An arginine stands out at this site on the target, a response regulator receiver protein from Hirschia: it lies against a phenylalanine of the starting minibinder and hydrogen-bonds to that binder's backbone. All structures and binding changes here come from a computer model assessing predicted interfaces, and none is measured.

Target: MIEKFEAPKRDPKNQQLLIYSENIELVRMQRDMLKPYGVRNIVSATSPDEMMEQSAVHSMGTILVNGSSRVDPRKIISALRNEEKVRDPFAQVFFVTGSSSAQLINMIVRSGYDGILCLPFSRARLWKTIERMSETQRQFVRVGDYFGPDRRTAPAATPPKTEERRKEELLKKMGQQSQKAG

Starting binder: MSEKEEQMEIMEELLSIFFSNFLDYLFDHYPGYDDDEDEEEELEEKIEKFQELLKKIMEAFRKMLQ

The predicted pose of the binder on its target:
């Protein structure tokens, strides 16, 4: 039998957010990207052990896991979904990567992450990704060793307003340049 | 910055938005607990095909600007 759970709703600005990266410059960058949106509670970790220590002490609403060649994303998400190791196994967990191989994306989709962010991305994209998942009631499921999102009933994603305006702006510019060339 | 360089940057940004939207679609529709190997192979192939399409669009656009 499949057990189903409702993940708690979160206030995107008042949640506890964790940035995990072995690269301090990525931590600083991501803190700076979130600063204009008023996120008040950001902690960071530079090792998997530190990430797990922080996750045992704080109820994390969102975790940004920056990938590297030394990081096994499957081990990280398995640990973050283990209620015996973390205070809140319902955190939104996003994998952040500079690599966009199909194999990596496929693995992240199937491992129980809530999303992937491929560098480079705008601060508007980062914030909307975090905000989107906090606006809906997420369903979780336990099936064998898997505990994580139940995407078979997931609501449709809503594109960011600023991204839609940017898309429209770009399309207008391309149309103007096409007329000029034509 | 030249007009050709600006047009390339515009197209790159547009394709990046399309790719991000495609990734959002994946996380809305593919279960994380399904052990079906056929579905896993089909998903990876879809991702590869989408990435190849974007690459072909960019290459065609670059040639158009020459």
């Amino acid at each position: 039998m499949i057990e189903k759970f409702e993940a708690p709703k979160r206030d995107p600005k008042n949640q506890q957010l964790l940035i995990y990266s072995e690269n301090i410059e990525l931590v600083r960058m991501q803190r700076d990207m979130l600063k204009p949106y008023g996120v008040r509670n950001i902690v960071s970790a530079t090792s998997p052990d530190e990430m797990m220590e922080q996750s045992a002490v704080h109820s994390m609403g969102t975790i940004l896991v920056n990938g590297s060649s030394r990081v096994d994303p499957r081990k990280i998400i398995s640990a973050l979904r283990n209620e015996e190791k973390v205070r809140d196994p319902f955190a939104q967990v996003f994998f952040v990567t500079g690599s966009s191989s199909a194999q990596l994306i496929n693995m992240i989709v199937r491992s129980g992450y809530d999303g992937i962010l491929c560098l480079p991305f705008s601060r508007a994209r980062l914030w909307k990704t975090i905000e989107r998942m906090s606006e809906t009631q997420r369903q979780f499921v336990r099936v064998g060793d898997y505990f994580g999102p139940d995407r078979r009933t997931a609501p449709a994603a809503t594109p960011p307003k600023t991204e839609e305006r940017r898309k429209e702006e770009l399309l207008k510019k391309m149309g103007q340049q096409s007329q000029k060339a034509g | 910055m030249s007009e050709k360089e600006e047009q390339m940057e515009i197209m790159e940004e547009l394709l990046s938005i399309f790719f991000s939207n495609f990734l959002d679609y994946l996380f809305d529709h593919y279960p994380g607990y399904d052990d079906d190997e056929d579905e896993e192979e089909e998903l990876e192939e879809k991702i590869e095909k989408f990435q190849e399409l974007l690459k072909k669009i960019m290459e065609a656009f670059r040639k158009m600007l020459q």

Residues numbered 100 or above are the target's, and the rest are the binder's. Each design modifies the best design so far and is compared with it. Substitutions carry forward only where stated.

Gly32, in the loop between the binder's two helices, only grazes the target. Does Gly32→Pro leave binding intact?

Prediction: Yes, and it improves it. Proline rests against Arg110, Tyr146 and Arg151, and its ring probably stiffens the loop. This becomes the best design so far.

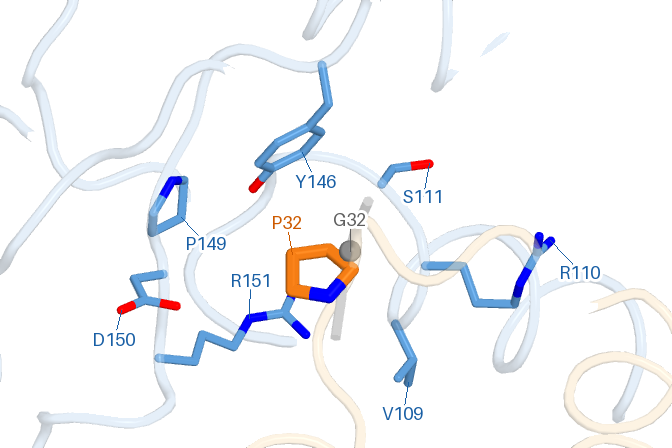
Gly32→Pro near Arg110, Tyr146 and Arg151, with the old side chain gray, the new one orange and target residues blue. Throughout, dashed lines are the polar contacts of just the one model drawn; the description keeps to bonds found in a majority of the models.

Phe18 in the first helix touches Lys167, and Phe61 in the second touches Met174. With Phe18→Trp and Phe61→Val, does the binder become less sticky?

Prediction: Yes, less sticky. Neither replacement keeps a steady contact. Tryptophan may be too bulky, valine too short, or both.

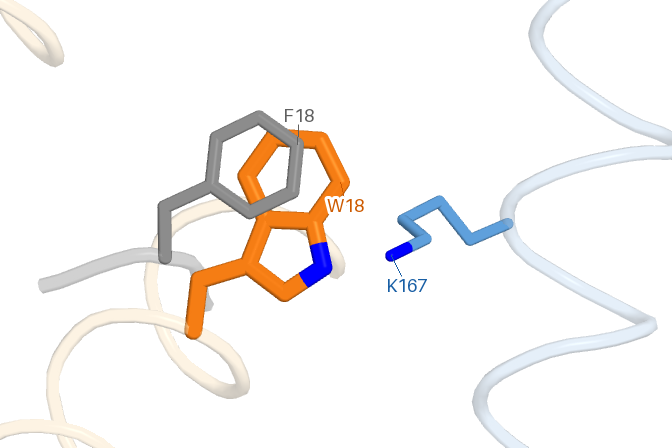
Phe18→Trp beside Lys167.

Ile17, in the first helix, lies against Glu163 and Lys167. Does Ile17→Val improve affinity?

Prediction: No, affinity drops. Valine makes no lasting contact, the binder shifts, and Gln7 loses Gln177. The shorter side chain probably cannot reach the target helix.

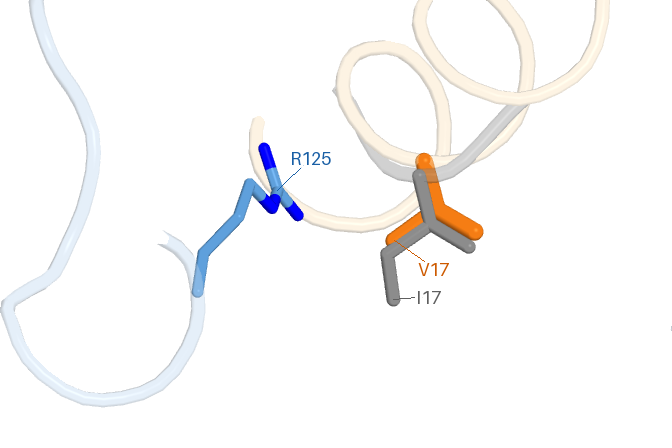
Ile17→Val with Arg125, the old binder overlaid on the new pose.

Asn21 hydrogen-bonds to Arg125, while Glu40, in the second helix, forms a salt bridge with Arg110. With Asn21→Thr and Glu40→Ile, does the binder hold on as well as before?

Prediction: No, it holds on far less well. Both interactions disappear, although Ile40 still touches Arg110 and Asp35 now pairs with it. Either polar loss could be responsible.

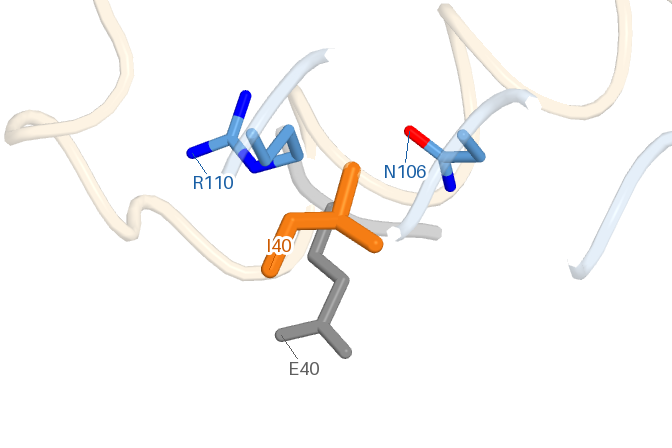
Glu40→Ile beside Asn106 and Arg110.

In the first helix, Phe19 contacts Ser100, Ile105 and Cys118, and Leu23 contacts Ile105, Ile116 and Cys118. Do Phe19→Tyr and Leu23→Glu make a better binder?

Prediction: No, a far worse one. The model finds no reliable placement for it. Burying a charge in this greasy patch is a likely cause, though tyrosine's hydroxyl may contribute.

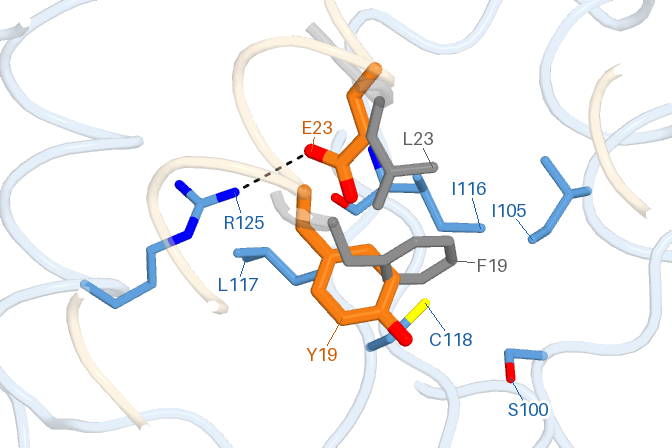
Phe19→Tyr and Leu23→Glu with Ile105, Ile116 and Cys118.

Asp24 pairs with Arg125 and touches Ala157, while Tyr33, in the loop, lies across Val141, Val143 and Tyr146. Are Asp24→Glu and Tyr33→Gln tolerated without loss of affinity?

Prediction: No, affinity is lost. Glu24 pairs with Arg132 instead, while Gln33 keeps most of tyrosine's contacts. The displaced salt bridge or the missing aromatic ring could explain the decline.

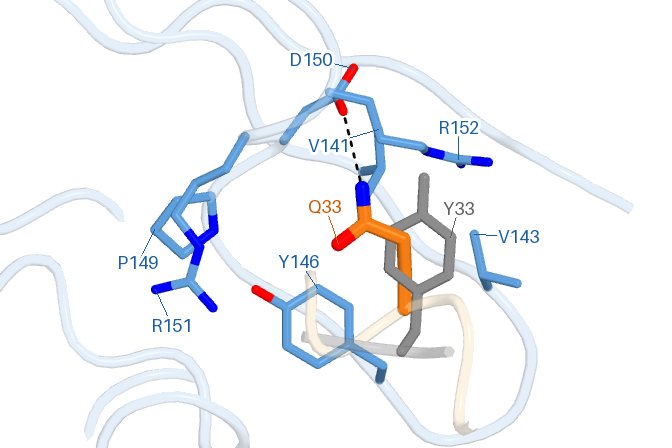
Tyr33→Gln near Val141, Val143 and Tyr146.

Phe27, late in the first helix, nestles among Ile108, Val109, Asp114, Gly115, Ile116 and Arg151. Does Phe27→Trp leave binding intact?

Prediction: No, it impairs binding. Tryptophan keeps those neighbors and adds hydrogen bonds, including to the backbone of Tyr113 and Asp114. The contacts do not explain the loss.

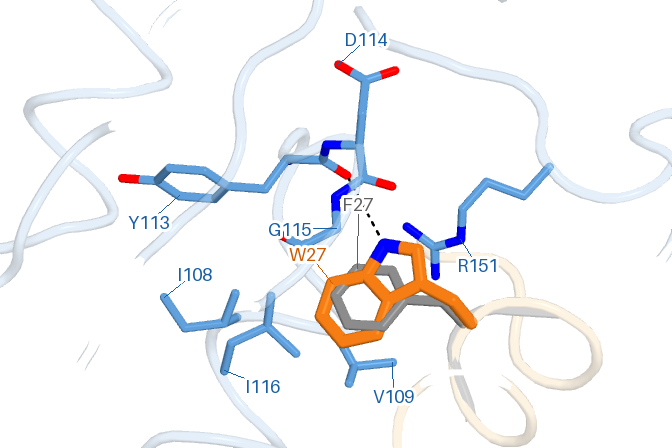
Phe27→Trp among Val109, Ile116 and Arg151.

Ser16, in the first helix, hydrogen-bonds to the backbone of Pro120. With Ser16→Gln, does the binder become less sticky?

Prediction: No, about equally sticky. Glutamine leans on Pro120 without the hydrogen bond, suggesting that the bond is dispensable.

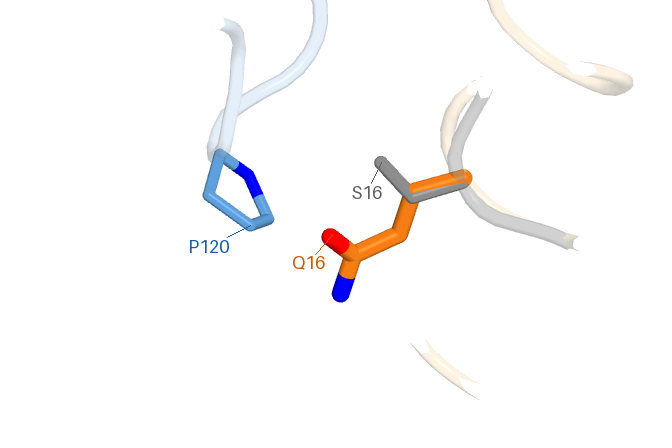
Ser16→Gln beside Pro120.

Leu43, in the second helix, covers Asn106, Val109 and Arg110. Does Leu43→Ser improve affinity?

Prediction: No, affinity drops. Serine hydrogen-bonds to Asn106 but leaves the other two, and Phe19 and Leu23 also lose contacts. A small polar group seems a poor substitute for leucine's nonpolar surface.

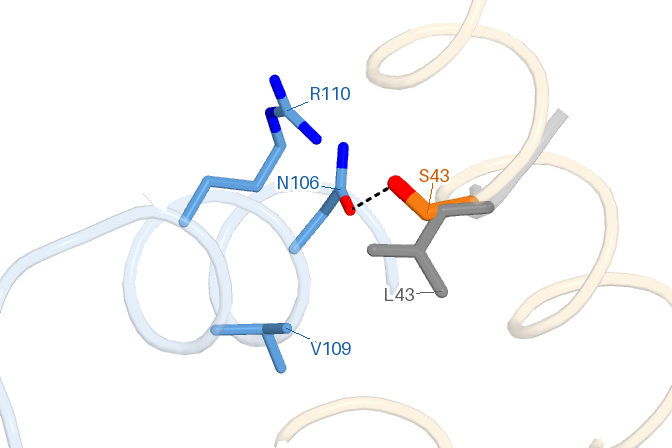
Leu43→Ser near Asn106, Val109 and Arg110.

Leu23 sits on Ile105, Ile116 and Cys118, while Glu44, in the second helix, touches Ala102 and hydrogen-bonds to Asn106. With Leu23→Ile and Glu44→Asp, does the binder hold on as well?

Prediction: No, it holds on less well. Ile23 touches only Ile105, and Asp44 keeps the hydrogen bond but loses Ala102. Reduced reach at either position may be the cause.

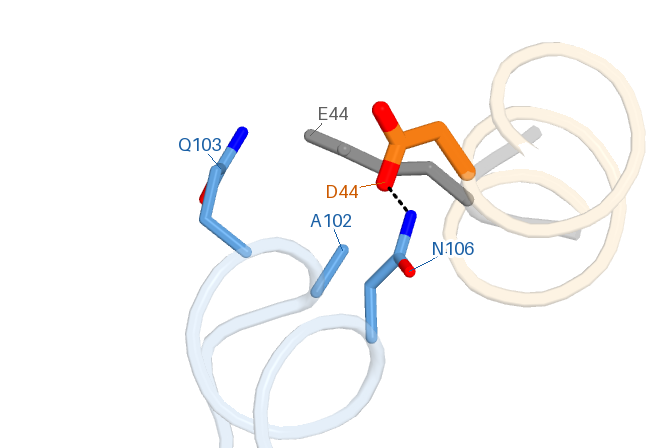
Glu44→Asp near Ala102, Gln103 and Asn106.

Asp24, in the first helix, sets its negative charge against Arg125. Does Asp24→Asn make a better binder?

Prediction: No, a far worse one. Asparagine merely brushes Pro160 and Glu163, and Gln7 and Glu13 lose contacts farther along the helix. Since the two side chains are similar in size, the salt bridge probably anchors this helix.

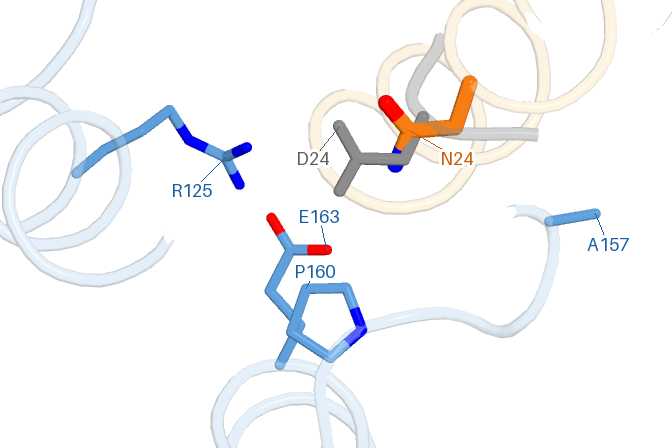
Asp24→Asn with Arg125, Ala157, Pro160 and Glu163.

Phe27 occupies the pocket between Val109, Ile116 and Arg151, while Asp34, in the loop, scarcely reaches Arg110. Are Phe27→Tyr and Asp34→Glu tolerated without loss of affinity?

Prediction: No, affinity is lost. Tyr27 hydrogen-bonds to the backbone of Ile108 and Glu34 pairs with Arg152, but Leu26 loses Val109 and Asp28 loses Arg132. The new polar bonds may come at the expense of the surrounding fit.

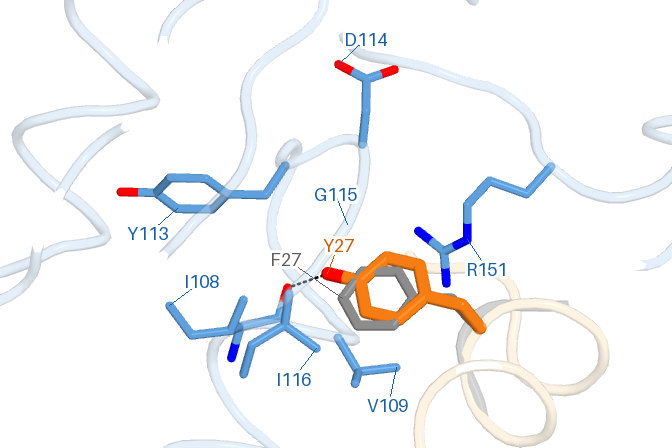
Phe27→Tyr near Ile108, Val109 and Arg151.

Phe27's contacts also extend to Ile108 and Asp114. Does Phe27→Leu leave binding intact?

Prediction: No, it impairs binding. Leucine misses those two, while Ser20 and Asn21 both lose Arg125. The cost may lie in how the whole helix sits.

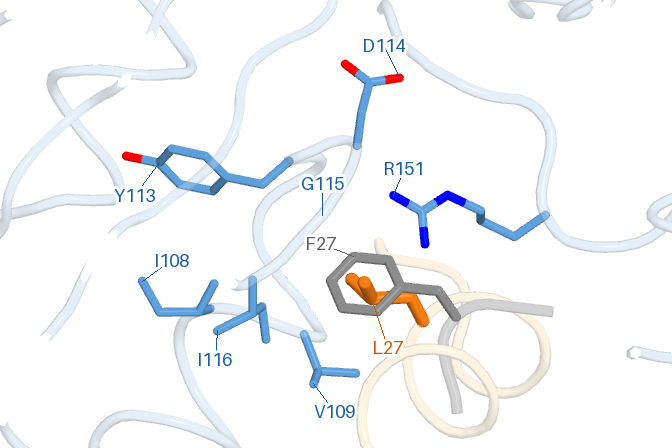
Phe27→Leu among Ile108, Asp114 and Ile116.

Ile17 meets the target helix at Glu163 and Lys167. With Ile17→Met, does the binder become less sticky?

Prediction: No, about equally sticky. Methionine lies along Arg166 and Lys167. Together with the valine result, this suggests that reach matters more than exact shape here.

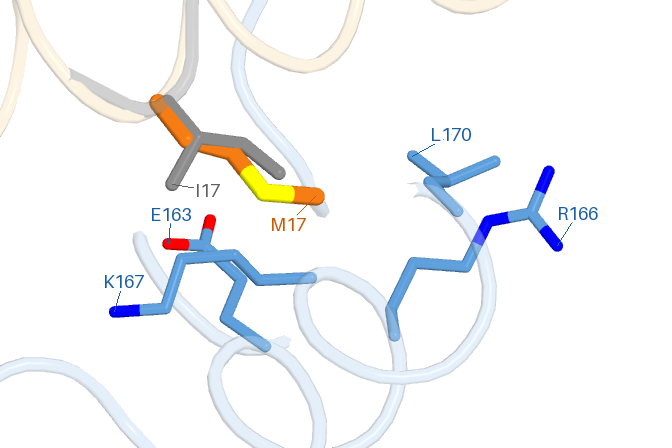
Ile17→Met near Glu163, Arg166 and Lys167.

In the second helix, Glu44 hydrogen-bonds to Asn106 and Gln51 to the backbone of Ser100. Do Glu44→Tyr and Gln51→Thr improve affinity?

Prediction: No, affinity is steady. Both hydrogen bonds go, though Tyr44 still lies against Ala102 and Asn106. Neither bond appears essential, possibly because tyrosine's ring compensates.

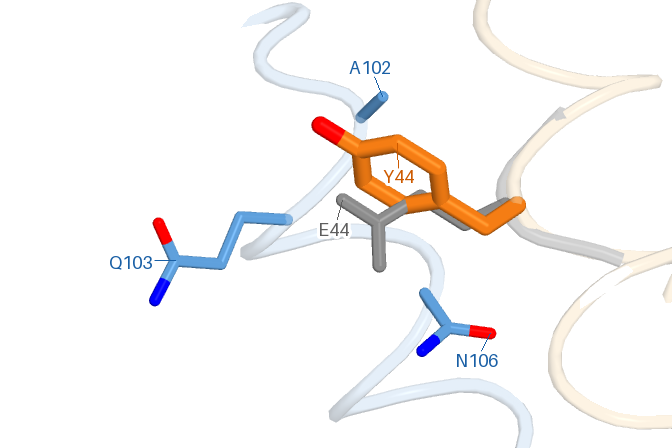
Glu44→Tyr near Ala102, Gln103 and Asn106.

Early in the first helix, Glu3 grazes Gln177, while Glu13 touches Leu170 and forms a salt bridge with Arg166. With Glu3→Asp and Glu13→Met, does the binder hold on as well?

Prediction: No, it holds on far less well. Neither new residue stays in contact, and Gln7 and Ile10 lose partners too. The missing salt bridge is the likelier cause, though it is not tested alone.

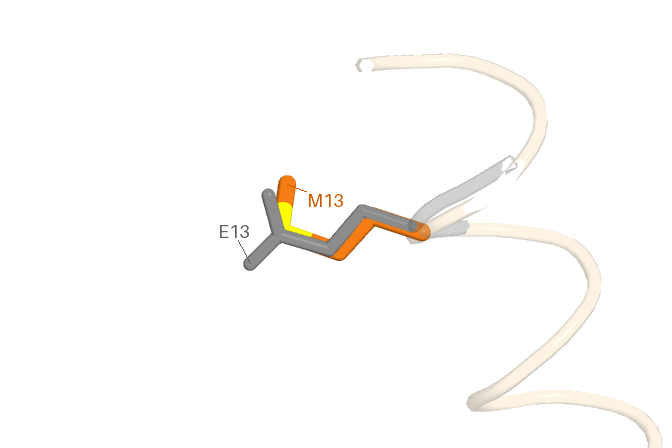
Glu13→Met, the old binder overlaid on the new pose, with no target residue close enough to draw.

Ser20, in the first helix, touches Arg125, and Phe27 fills the pocket beside Arg151. Do Ser20→Asn and Phe27→Ile make a better binder?

Prediction: Yes, a better one. Asn20 adds a hydrogen bond to the backbone of Cys118, Ile27 contacts Val109, Gly115, Ile116 and Arg151, and Asp24 gains a salt bridge with Arg132. Leucine has the same partners at position 27, so the added polar bonds may matter, but neither substitution can be credited alone. Both carry forward in the best design so far.

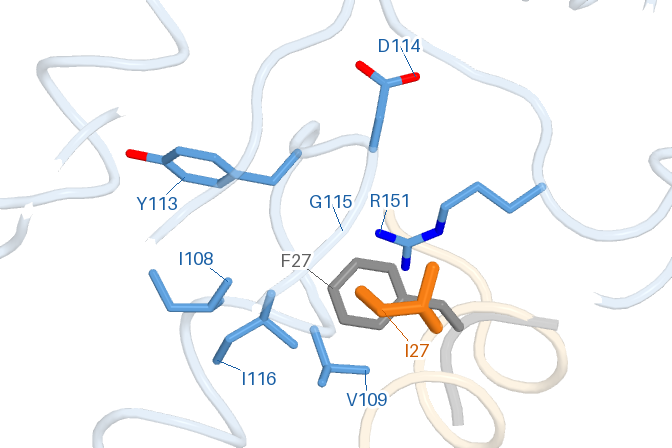
Phe27→Ile among Val109, Ile116 and Arg151.

Ile27 and Leu43 both touch Val109, from different binder helices. Are Ile27→Gln and Leu43→Ile tolerated without loss of affinity?

Prediction: No, affinity is lost. Gln27 adds a hydrogen bond to Arg151, but both positions let go of Val109, and Asp24 loses Arg132. Thinner nonpolar cover of Val109 is a plausible reason.

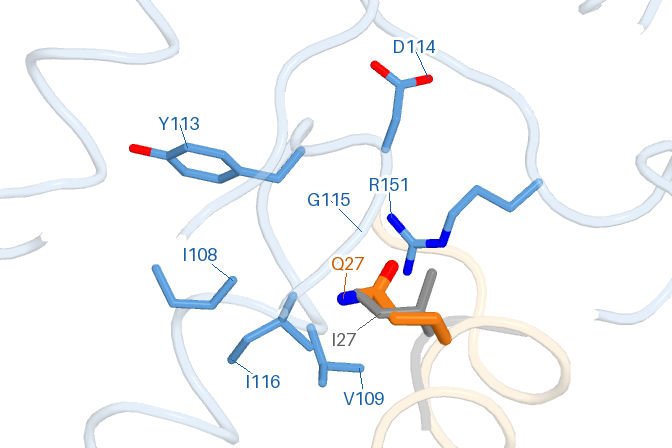
Ile27→Gln near Val109, Ile116 and Arg151.

The best design overall carries Ser20→Asn, Phe27→Ile and Gly32→Pro. It is predicted to bind better than the starting binder, with a confidently modelled interface.

Final binder: MSEKEEQMEIMEELLSIFFNNFLDYLIDHYPPYDDDEDEEEELEEKIEKFQELLKKIMEAFRKMLQ

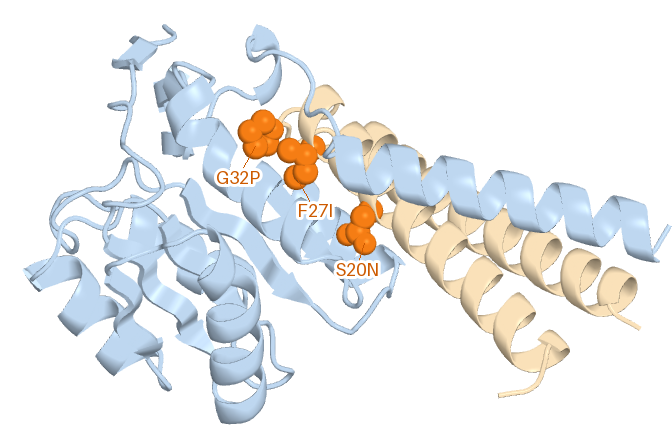
The final complex, target pale blue and binder pale orange, with side chains that differ from the start as orange spheres.

For this target, the predictions favor a nonpolar center: Phe19 and Leu23 over Ile105 and its neighbors, Leu43 on Val109, and Ile27, tested alongside Asn20, beside Arg151. Around it they favor acids facing arginines, most clearly Asp24 at Arg125, and probably Glu13 at Arg166 and Glu40 at Arg110. They also favor proline at loop position 32, isoleucine or methionine at 17, and asparagines at 20 and 21 for hydrogen bonding. Positions 16, 44 and 51 appear more forgiving.

The changes to avoid, by these predictions, are neutralizing those acids, shortening the side chain at 17 or 43, putting a charge in the nonpolar center, and enlarging the aromatic at 27, where extra hydrogen bonds bring no modelled benefit.